# Side-chain replacements in a nanobody designed against YdfH

The target is the putative HTH-type transcriptional regulator YdfH from Actinomycetes.

Target sequence: MRIPAHAVCTAIRDDIVSGFFGPGGRLTEEVLARRYGVSRVPVREALRTLESEGFVTTRRHAGACVAEPTAQEAADLLELRMLLEPLAASRAARRRTEAHLKVLRGLVRLGRERARKAQGEDLRALGGWFHETLAQASGSPGLIALLTQTRHKIAWMYVVEAPARPVDSWAEHAAIVDAVARGDAERAAALTAQHAERAAAAHRPRVRTSQPAVHTASGRH

Starting nanobody, numbered sequentially along the chain: DVQLVESGGGLVQAGGSLRLSCAASGFTLSDGYTYWGRQAPGKGREWVSGIRGSDDDTYYASSVKGRFTISRDNAKNTLYLQMNNLKPEDTALYYCATARKSPLAPDYYLRYWGQGTQVTVSS

Modelled complex:
Amino acid sequence: MRIPAHAVCTAIRDDIVSGFFGPGGRLTEEVLARRYGVSRVPVREALRTLESEGFVTTRRHAGACVAEPTAQEAADLLELRMLLEPLAASRAARRRTEAHLKVLRGLVRLGRERARKAQGEDLRALGGWFHETLAQASGSPGLIALLTQTRHKIAWMYVVEAPARPVDSWAEHAAIVDAVARGDAERAAALTAQHAERAAAAHRPRVRTSQPAVHTASGRH
Amino acid sequence: DVQLVESGGGLVQAGGSLRLSCAASGFTLSDGYTYWGRQAPGKGREWVSGIRGSDDDTYYASSVKGRFTISRDNAKNTLYLQMNNLKPEDTALYYCATARKSPLAPDYYLRYWGQGTQVTVSS
């Protein structure tokens, strides 16, 4: 596989999150450079970035390895998302544009249709797009970046079961959009917190190296 | 809907071989990433081996490297795990799993897994 040097970090992260590189797996610079068709310098830089993001652990005598998150670390990320998503919804109620609202309303309309027809694959992706759009509508670059990183880690660490009642889940999305459209920041936050709490119950850890785990990306909502 | 159905498990003596299959429907294995995991009695799930759909590159857990071989037949949309030199420690429920990026929302992975097939290695 050959890729541009500036894409190496994203490529390695994708291979970790997808499960191609499993927890505890060694990530040597030479092997990765050959695998992606790049020199060792961009690989070394990518591995340092991935370590700072928590996807890679460096050991003195074993070099870089895929991280092995603990059950507590995985649980802390779900709690972090539950704090950040309501804040993003609150800010979206104040800062969203008409373009954001058009996208959110379109996603709700499509998600409700797909939920009624039991088209679960598209439904999860639409849920992810919904939450991404809501974060973008917050107008806060720092919050957007934190939510994006948190979602990547949750996608890596968890499997998200399909909701038992997907029609109800998309009704919750609809209510959030209505509150955002009205500029009702407190209600947008409260509804998003309730939705996030219900969604967290469907998360199961993906792989056991320190805990049992299989993960599903948040776009599965 | 997406289904993954594992087969080929069974009882085998130590040193023996088995070949597991995972037939996929509703999902094209070459569009994503696919892996084998296992779960021994009373233990958590352990990642075993993965294969990347775009270029068939493979990767293995250290506990199985050199003994197990993952492969994919795109025409049959089927994932395989050839297991050689089996040990009692390999006794587990073996399951296949898939992941692909959503075309609608980058950074989101659609994931599926099968019910698994039992492998029992007697000493």
């Amino acid at each position: 596989m050959r890729i541009p040097a500036h894409a190496v970090c994203t490529a390695i992260r994708d291979d970790i999150v997808s499960g191609f590189f499993g927890p505890g797996g060694r990530l040597t610079e030479e092997v990765l450079a050959r695998r992606y068709g790049v020199s060792r310098v961009p690989v070394r830089e990518a591995l340092r970035t991935l370590e700072s993001e928590g996807f890679v652990t460096t050991r003195r005598h074993a070099g870089a390895c895929v991280a092995e998150p603990t059950a507590q670390e995985a649980a802390d990320l779900l709690e972090l998302r539950m704090l950040l998503e309501p804040l993003a919804a609150s800010r979206a109620a104040r800062r969203r544009t008409e373009a954001h609202l058009k996208v959110l309303r379109g996603l709700v309309r499509l998600g409700r249709e797909r939920a009624r027809k039991a088209q679960g694959e598209d439904l999860r992706a639409l849920g992810g797009w919904f939450h991404e759009t809501l974060a973008q509508a917050s107008g806060s670059p720092g919050l957007i970046a934190l939510l994006t990183q948190t979602r990547h880690k949750i996608a890596w660490m968890y499997v998200v079961e399909a909701p038992a009642r997907p029609v109800d889940s998309w009704a919750e999305h609809a209510a959030i959009v209505d509150a955002v459209a009205r500029g009702d920041a407190e209600r947008a936050a409260a509804l998003t917190a309730q939705h996030a709490e219900r969604a967290a119950a469907a998360h199961r850890p993906r792989v056991r190296t320190s805990q049992p785990a299989v993960h599903t990306a948040s776009g599965r909502h | 809907d997406v289904q993954l159905v594992e087969s080929g498990g069974g009882l085998v003596q130590a040193g023996g071989s088995l070949r597991l299959s995972c037939a996929a429907s509703g999902f094209t294995l070459s569009d994503g990433y696919t892996y084998w995991g296992r779960q021994a009695p009373g233990k958590g799930r352990e990642w075993v081996s993965g294969i990347r759909g775009s270029d068939d590159d493979t990767y293995y857990a250290s506990s199985v490297k050199g003994r197990f071989t993952i492969s994919r037949d795109n025409a049959k949309n089927t994932l395989y795990l050839q297991m050689n030199n089996l040990k009692p420690e390999d006794t587990a429920l073996y399951y296949c799993a898939t992941a692909r990026k959503s075309p609608l929302a980058p950074d989101y992975y659609l994931r599926y897994w099968g019910q698994g097939t039992q492998v029992t290695v007697s000493s």

All structures and effects described here are computational predictions, and none has been confirmed by experiment.

## Round 1: D56G + D107G + R111Y

With D56G + D107G + R111Y, the modelled interface improves, and the variant becomes the working design. In CDR3, R111 hydrogen-bonds to the backbone of target V17 and A155 but lies near the like charge of target R206. Y111 keeps the V17 bond and packs against the other two residues. D107G removes an acid close to target D14, while CDR2 position 56 has no stable contact before or after.

The pose shifts, bringing binder R45 near target R208 and parting binder L110 from target E121. Relief of two charge repulsions plausibly outweighs these costs, but no single replacement can be credited.

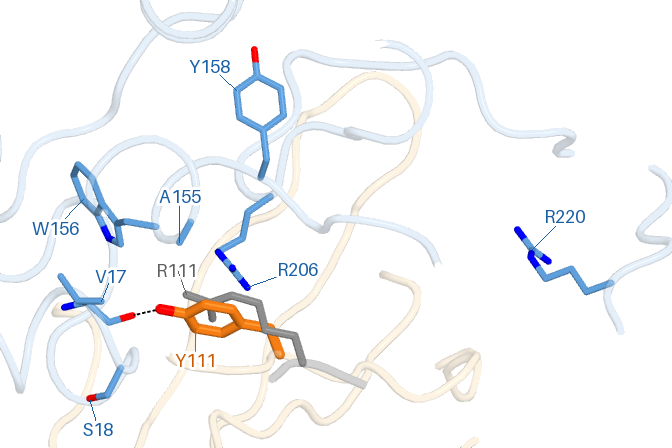
R111Y, with the old side chain in gray, the new one in orange and target residues, including V17, A155 and R206, in blue. The close-ups each come from a single predicted structure, whose polar contacts are dashed; the text follows the consensus of the predictions, so the two can differ.

## Round 2: Y33F + D55N + D57L

Y33F + D55N + D57L is predicted to destabilize the complex severely, and no reliable pose emerges. In the working design, Y33 of CDR1 rests on target S18 and F20. In CDR2, D55 grazes target M1, and D57 forms a salt bridge with target R35. Leucine cannot keep that bridge, which is one possible cause, although the other two replacements may also contribute.

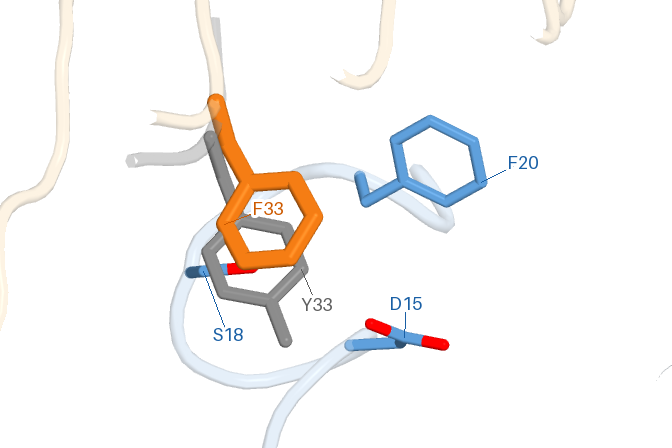
Y33F beside target D15, S18 and F20.

## Round 3: D55E

The modelled interface deteriorates sharply with D55E alone. Glutamate keeps the charge and adds just one methylene group, yet the binder can no longer be placed with confidence. The marginal contact between D55 and target M1 does not explain so large an effect.

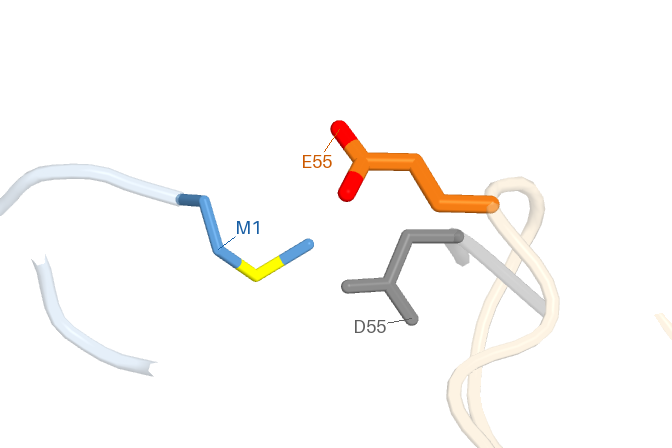
D55E, superimposed on the working design's pose, near target M1.

## Round 4: R52M

R52M is predicted to destabilize the complex strongly. R52, in CDR2, forms a salt bridge with target D15 and lies against target F20. Methionine offers a long nonpolar chain but no charge, so loss of the ion pair is a likely cause. The variant's pose is too uncertain to confirm this.

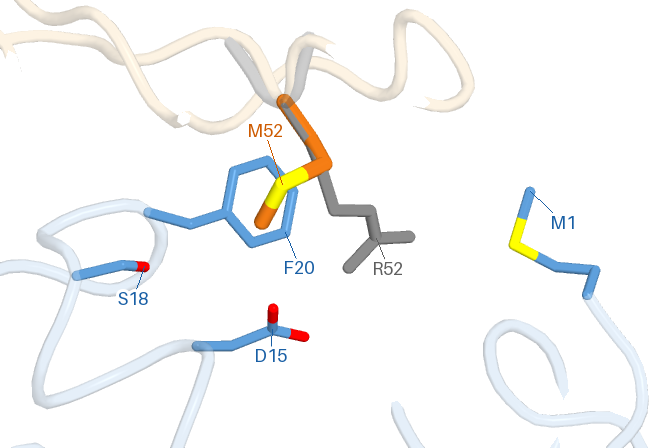
R52M, overlaid on the working design's pose, with target M1, D15, S18 and F20.

## Round 5: A99I

A99I causes the modelled interface to deteriorate greatly. The methyl group of A99, in CDR3, sits against target S18. The larger isoleucine may not fit there, though the variant yields no dependable pose in which to check for crowding.

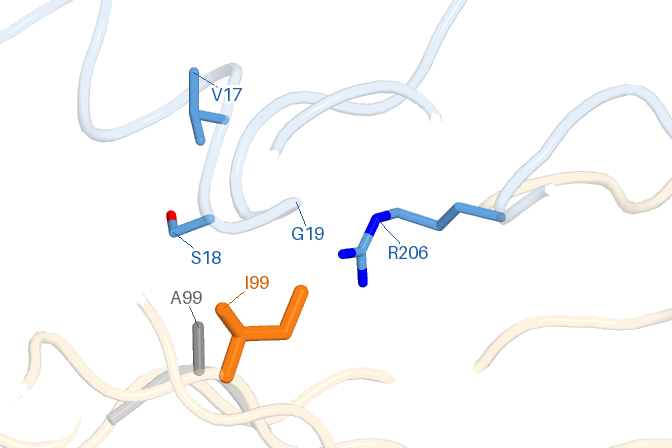
A99I with target V17, S18, G19 and R206.

## Round 6: G50W

G50W is predicted to destabilize the complex severely, leaving the binding mode unresolved. G50, in CDR2, only brushes target F20, a ring already surrounded by binder Y33, R52, D57 and Y59. An indole probably cannot enter this space without displacing the surfaces around it.

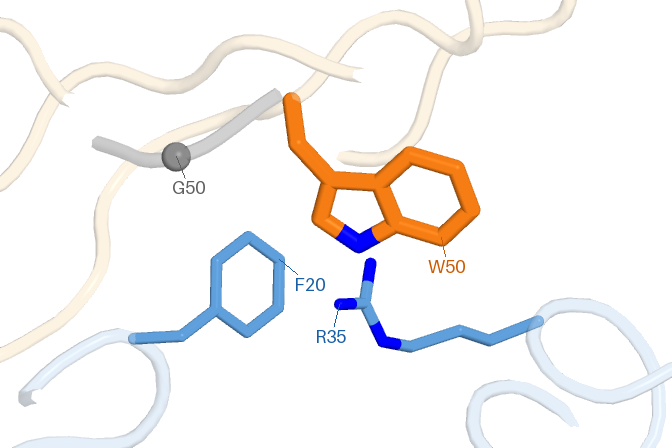
G50W next to target F20 and R35.

## Round 7: D55L + R100N + G107Q

Under D55L + R100N + G107Q, the modelled interface deteriorates sharply, and the pose becomes uncertain. The old contacts offer little explanation: D55 and G107 only skim target M1 and H152, respectively, and R100 in CDR3 has no steady partner. Round 3 makes position 55 a suspect, but its share cannot be separated here.

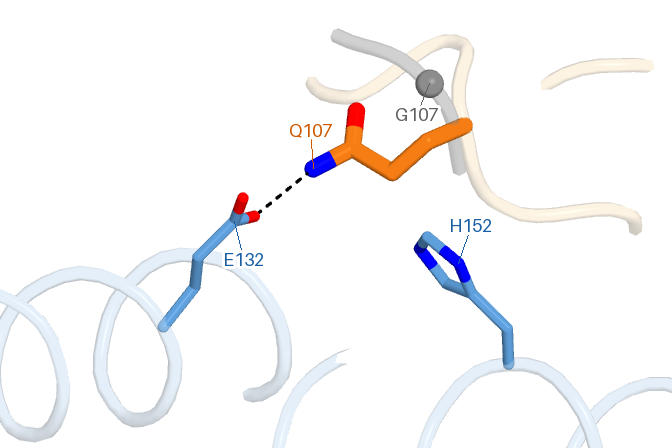
G107Q with target E132 and H152.

## Round 8: R100G + S102T + Y111K

The CDR3 combination R100G + S102T + Y111K is predicted to destabilize the complex greatly, and gives no trustworthy pose. Lysine removes the ring that lies against target A155 and R206 and may restore repulsion with the latter. Binder R100 and S102 make little contact, but replacing them could alter the loop's shape or flexibility.

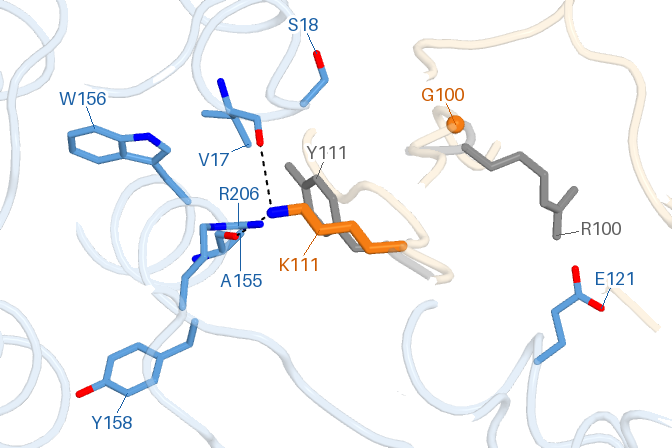
Y111K and R100G among target residues including V17, E121, A155 and R206.

## Round 9: Y33N

The modelled interface improves with Y33N, which joins the working design. Like tyrosine, asparagine packs against target S18 and F20, but it also hydrogen-bonds to target D15 and S18. A compact amide appears to suit this polar patch better than a ring. The pose also shifts: binder R52 reaches target M1, binder R45 leaves the like charge of target R208, and binder L104 loses contact with target D122.

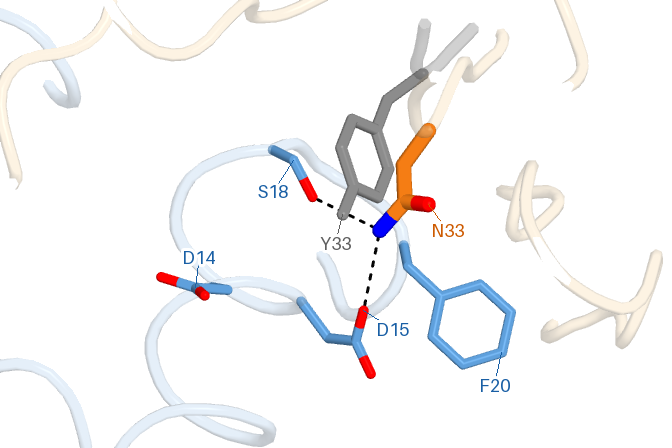
Y33N with target D14, D15, S18 and F20.

## Round 10: Y59P + G107Y + Y112N

Y59P + G107Y + Y112N leaves the modelled interface about the same and is not carried forward. P59 retains contact with target F20 and F21 but gives up the packing against target R35 and the hydrogen bond to the target R26 backbone. Binder T58 also loses its bond to R35.

In CDR3, Y107 meets target E132, R100 gains a salt bridge with target E121, and position 112 stays peripheral. These gains and losses may cancel, or each may matter little.

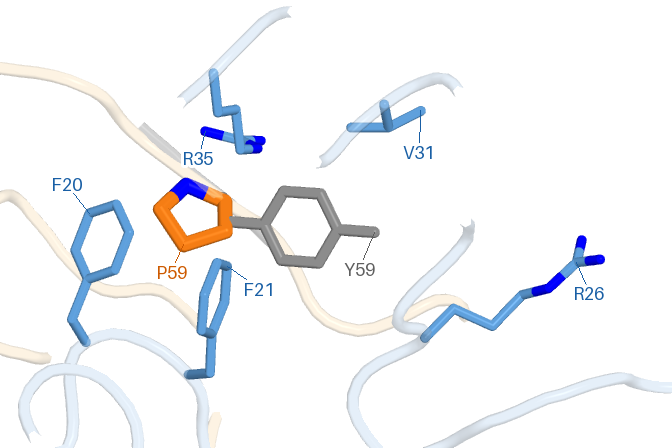
Y59P with target F20, F21, R26, V31 and R35.

## Round 11: Y112A

Y112A is predicted to stabilize the complex and enters the working design. Y112 only grazes target E121, and alanine has no steady contact, so the benefit is probably indirect. Binder Y35, in CDR1, now packs against target V159 and hydrogen-bonds to its backbone, while binder Y59 reaches target V31. Binder N33 loses its bond to target D15, suggesting that this bond is dispensable.

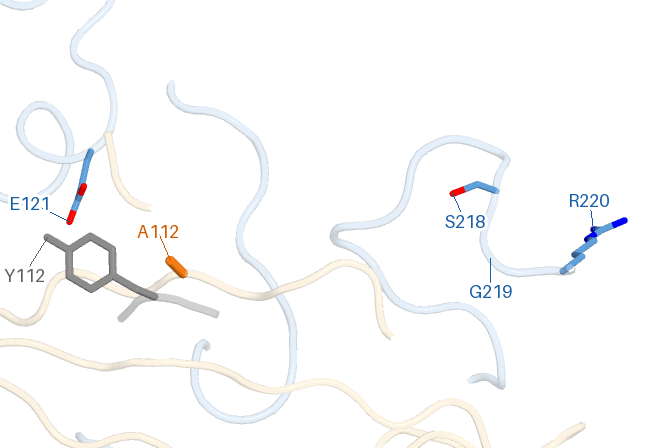
Y112A with target E121, S218, G219 and R220.

## Round 12: Y59V

With Y59V, the predicted stability of the complex is essentially unchanged, and the working design keeps tyrosine. Valine still meets target F20 and F21 but loses the contacts with target R26, V31 and R35, including the backbone hydrogen bond. Together with round 10, this suggests that nonpolar contact with the two phenylalanines is sufficient here.

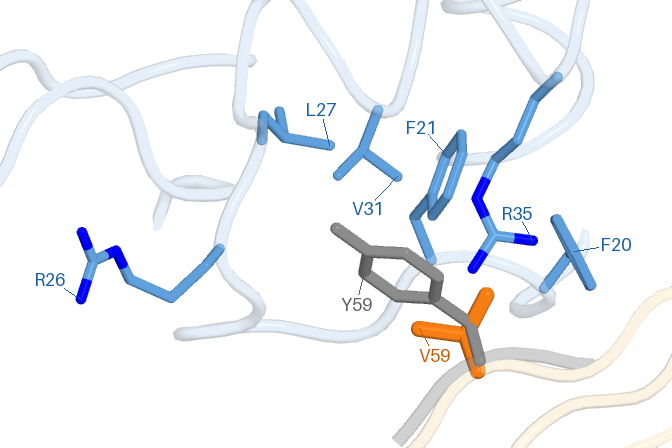
Y59V among target residues including F20, F21, R26 and R35.

## Round 13: I51M

I51M has no appreciable effect on the modelled interface and is not retained. Both residues make only glancing contact with target F20, consistent with a CDR2 position that tolerates an exchange between similarly sized nonpolar side chains.

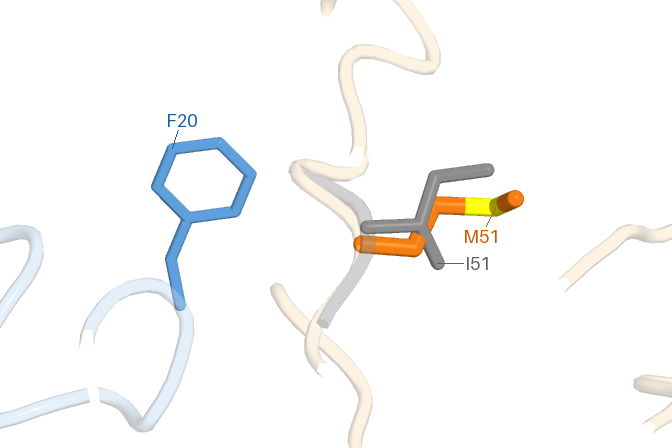
I51M near target F20.

## Round 14: Y35F + G50Y + Y108Q

The modelled interface deteriorates severely with Y35F + G50Y + Y108Q. F35 still touches target V159 but lacks the hydroxyl to bond with its backbone. In CDR3, Q108 stays against target A125 and G128, yet loses tyrosine's hydrogen bonds to the G128 backbone and target R151.

Y50 spreads across target G19 to G22 and bonds to the F20 backbone. However, the pose shifts, and binder W47 loses its bond to target G19 and its contact with target F21. The added bulk may displace useful contacts, in line with round 6, though none of the three replacements is isolated.

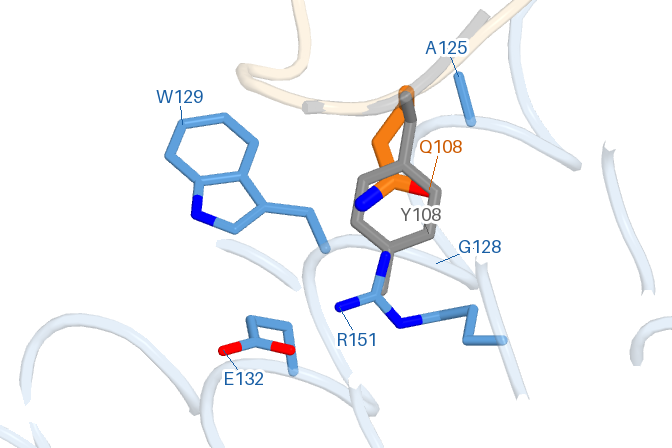
Y108Q with target A125, G128, W129, E132 and R151.

## Round 15: A99V + G107D + Y111R

A99V + G107D + Y111R is predicted to destabilize the complex, so the working design stands. V99 keeps alanine's contact with target S18, and position 107 remains at the edge of target H152. R111 lies against target Y158, without tyrosine's bond to the target V17 backbone or its contact with target V159. Binder Y35 also loses its hydrogen bond, and binder Y109 leaves target S18. Two of these replacements restore starting residues, so the result agrees with round 1, although valine's extra bulk may contribute.

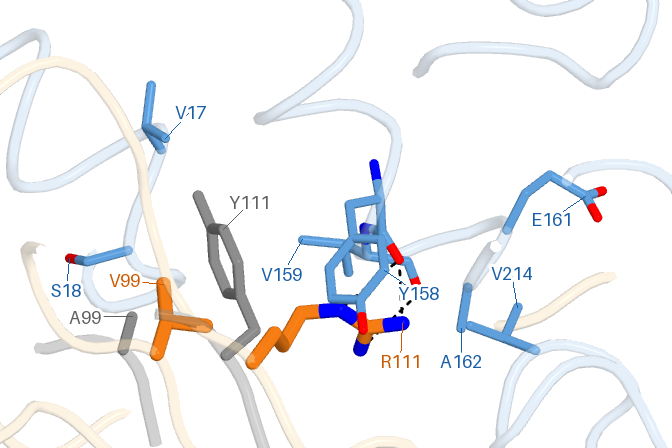
Y111R and A99V among target residues including V17, S18, Y158 and V159.

## Y33N + D56G + D107G + R111Y + Y112A

The best design in the series combines the replacements from rounds 1, 9 and 11, and its modelled interface is confidently predicted and greatly improved over the start.

Final sequence: DVQLVESGGGLVQAGGSLRLSCAASGFTLSDGNTYWGRQAPGKGREWVSGIRGSDGDTYYASSVKGRFTISRDNAKNTLYLQMNNLKPEDTALYYCATARKSPLAPGYYLYAWGQGTQVTVSS

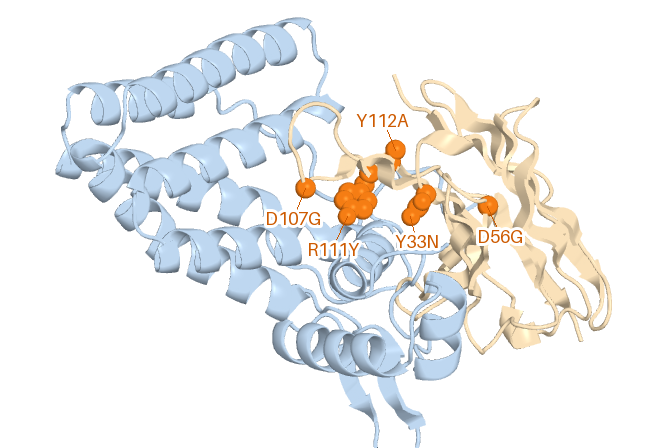
The whole final complex, with the target in pale blue, the binder in pale orange and the side chains that differ from the start as orange spheres.

The predictions favor a binder that fits closely around target residues 15 to 23. A positive side chain at binder position 52 pairs with target D15, a compact amide at 33 bonds to target S18, and framework W47 bonds to the target G19 backbone. Small residues are preferred at binder positions 50 and 99, while either tyrosine or valine at 59 can cover target F20 and F21. Alanine is favored over tyrosine at binder position 112.

With support only from contacts and combined replacements, the models also favor an acid at binder position 57 facing target R35, and tyrosines at 35, 108 and 111. These residues combine packing with hydrogen bonds to the target backbone at V159, G128 and V17, respectively.

The predictions argue against bulk at binder positions 50 and 99, loss of the charge at 52, and replacement of D55 despite its scant contact. More tentatively, they disfavor an acid at 107 or a base at 111, where each can meet a like charge on the target.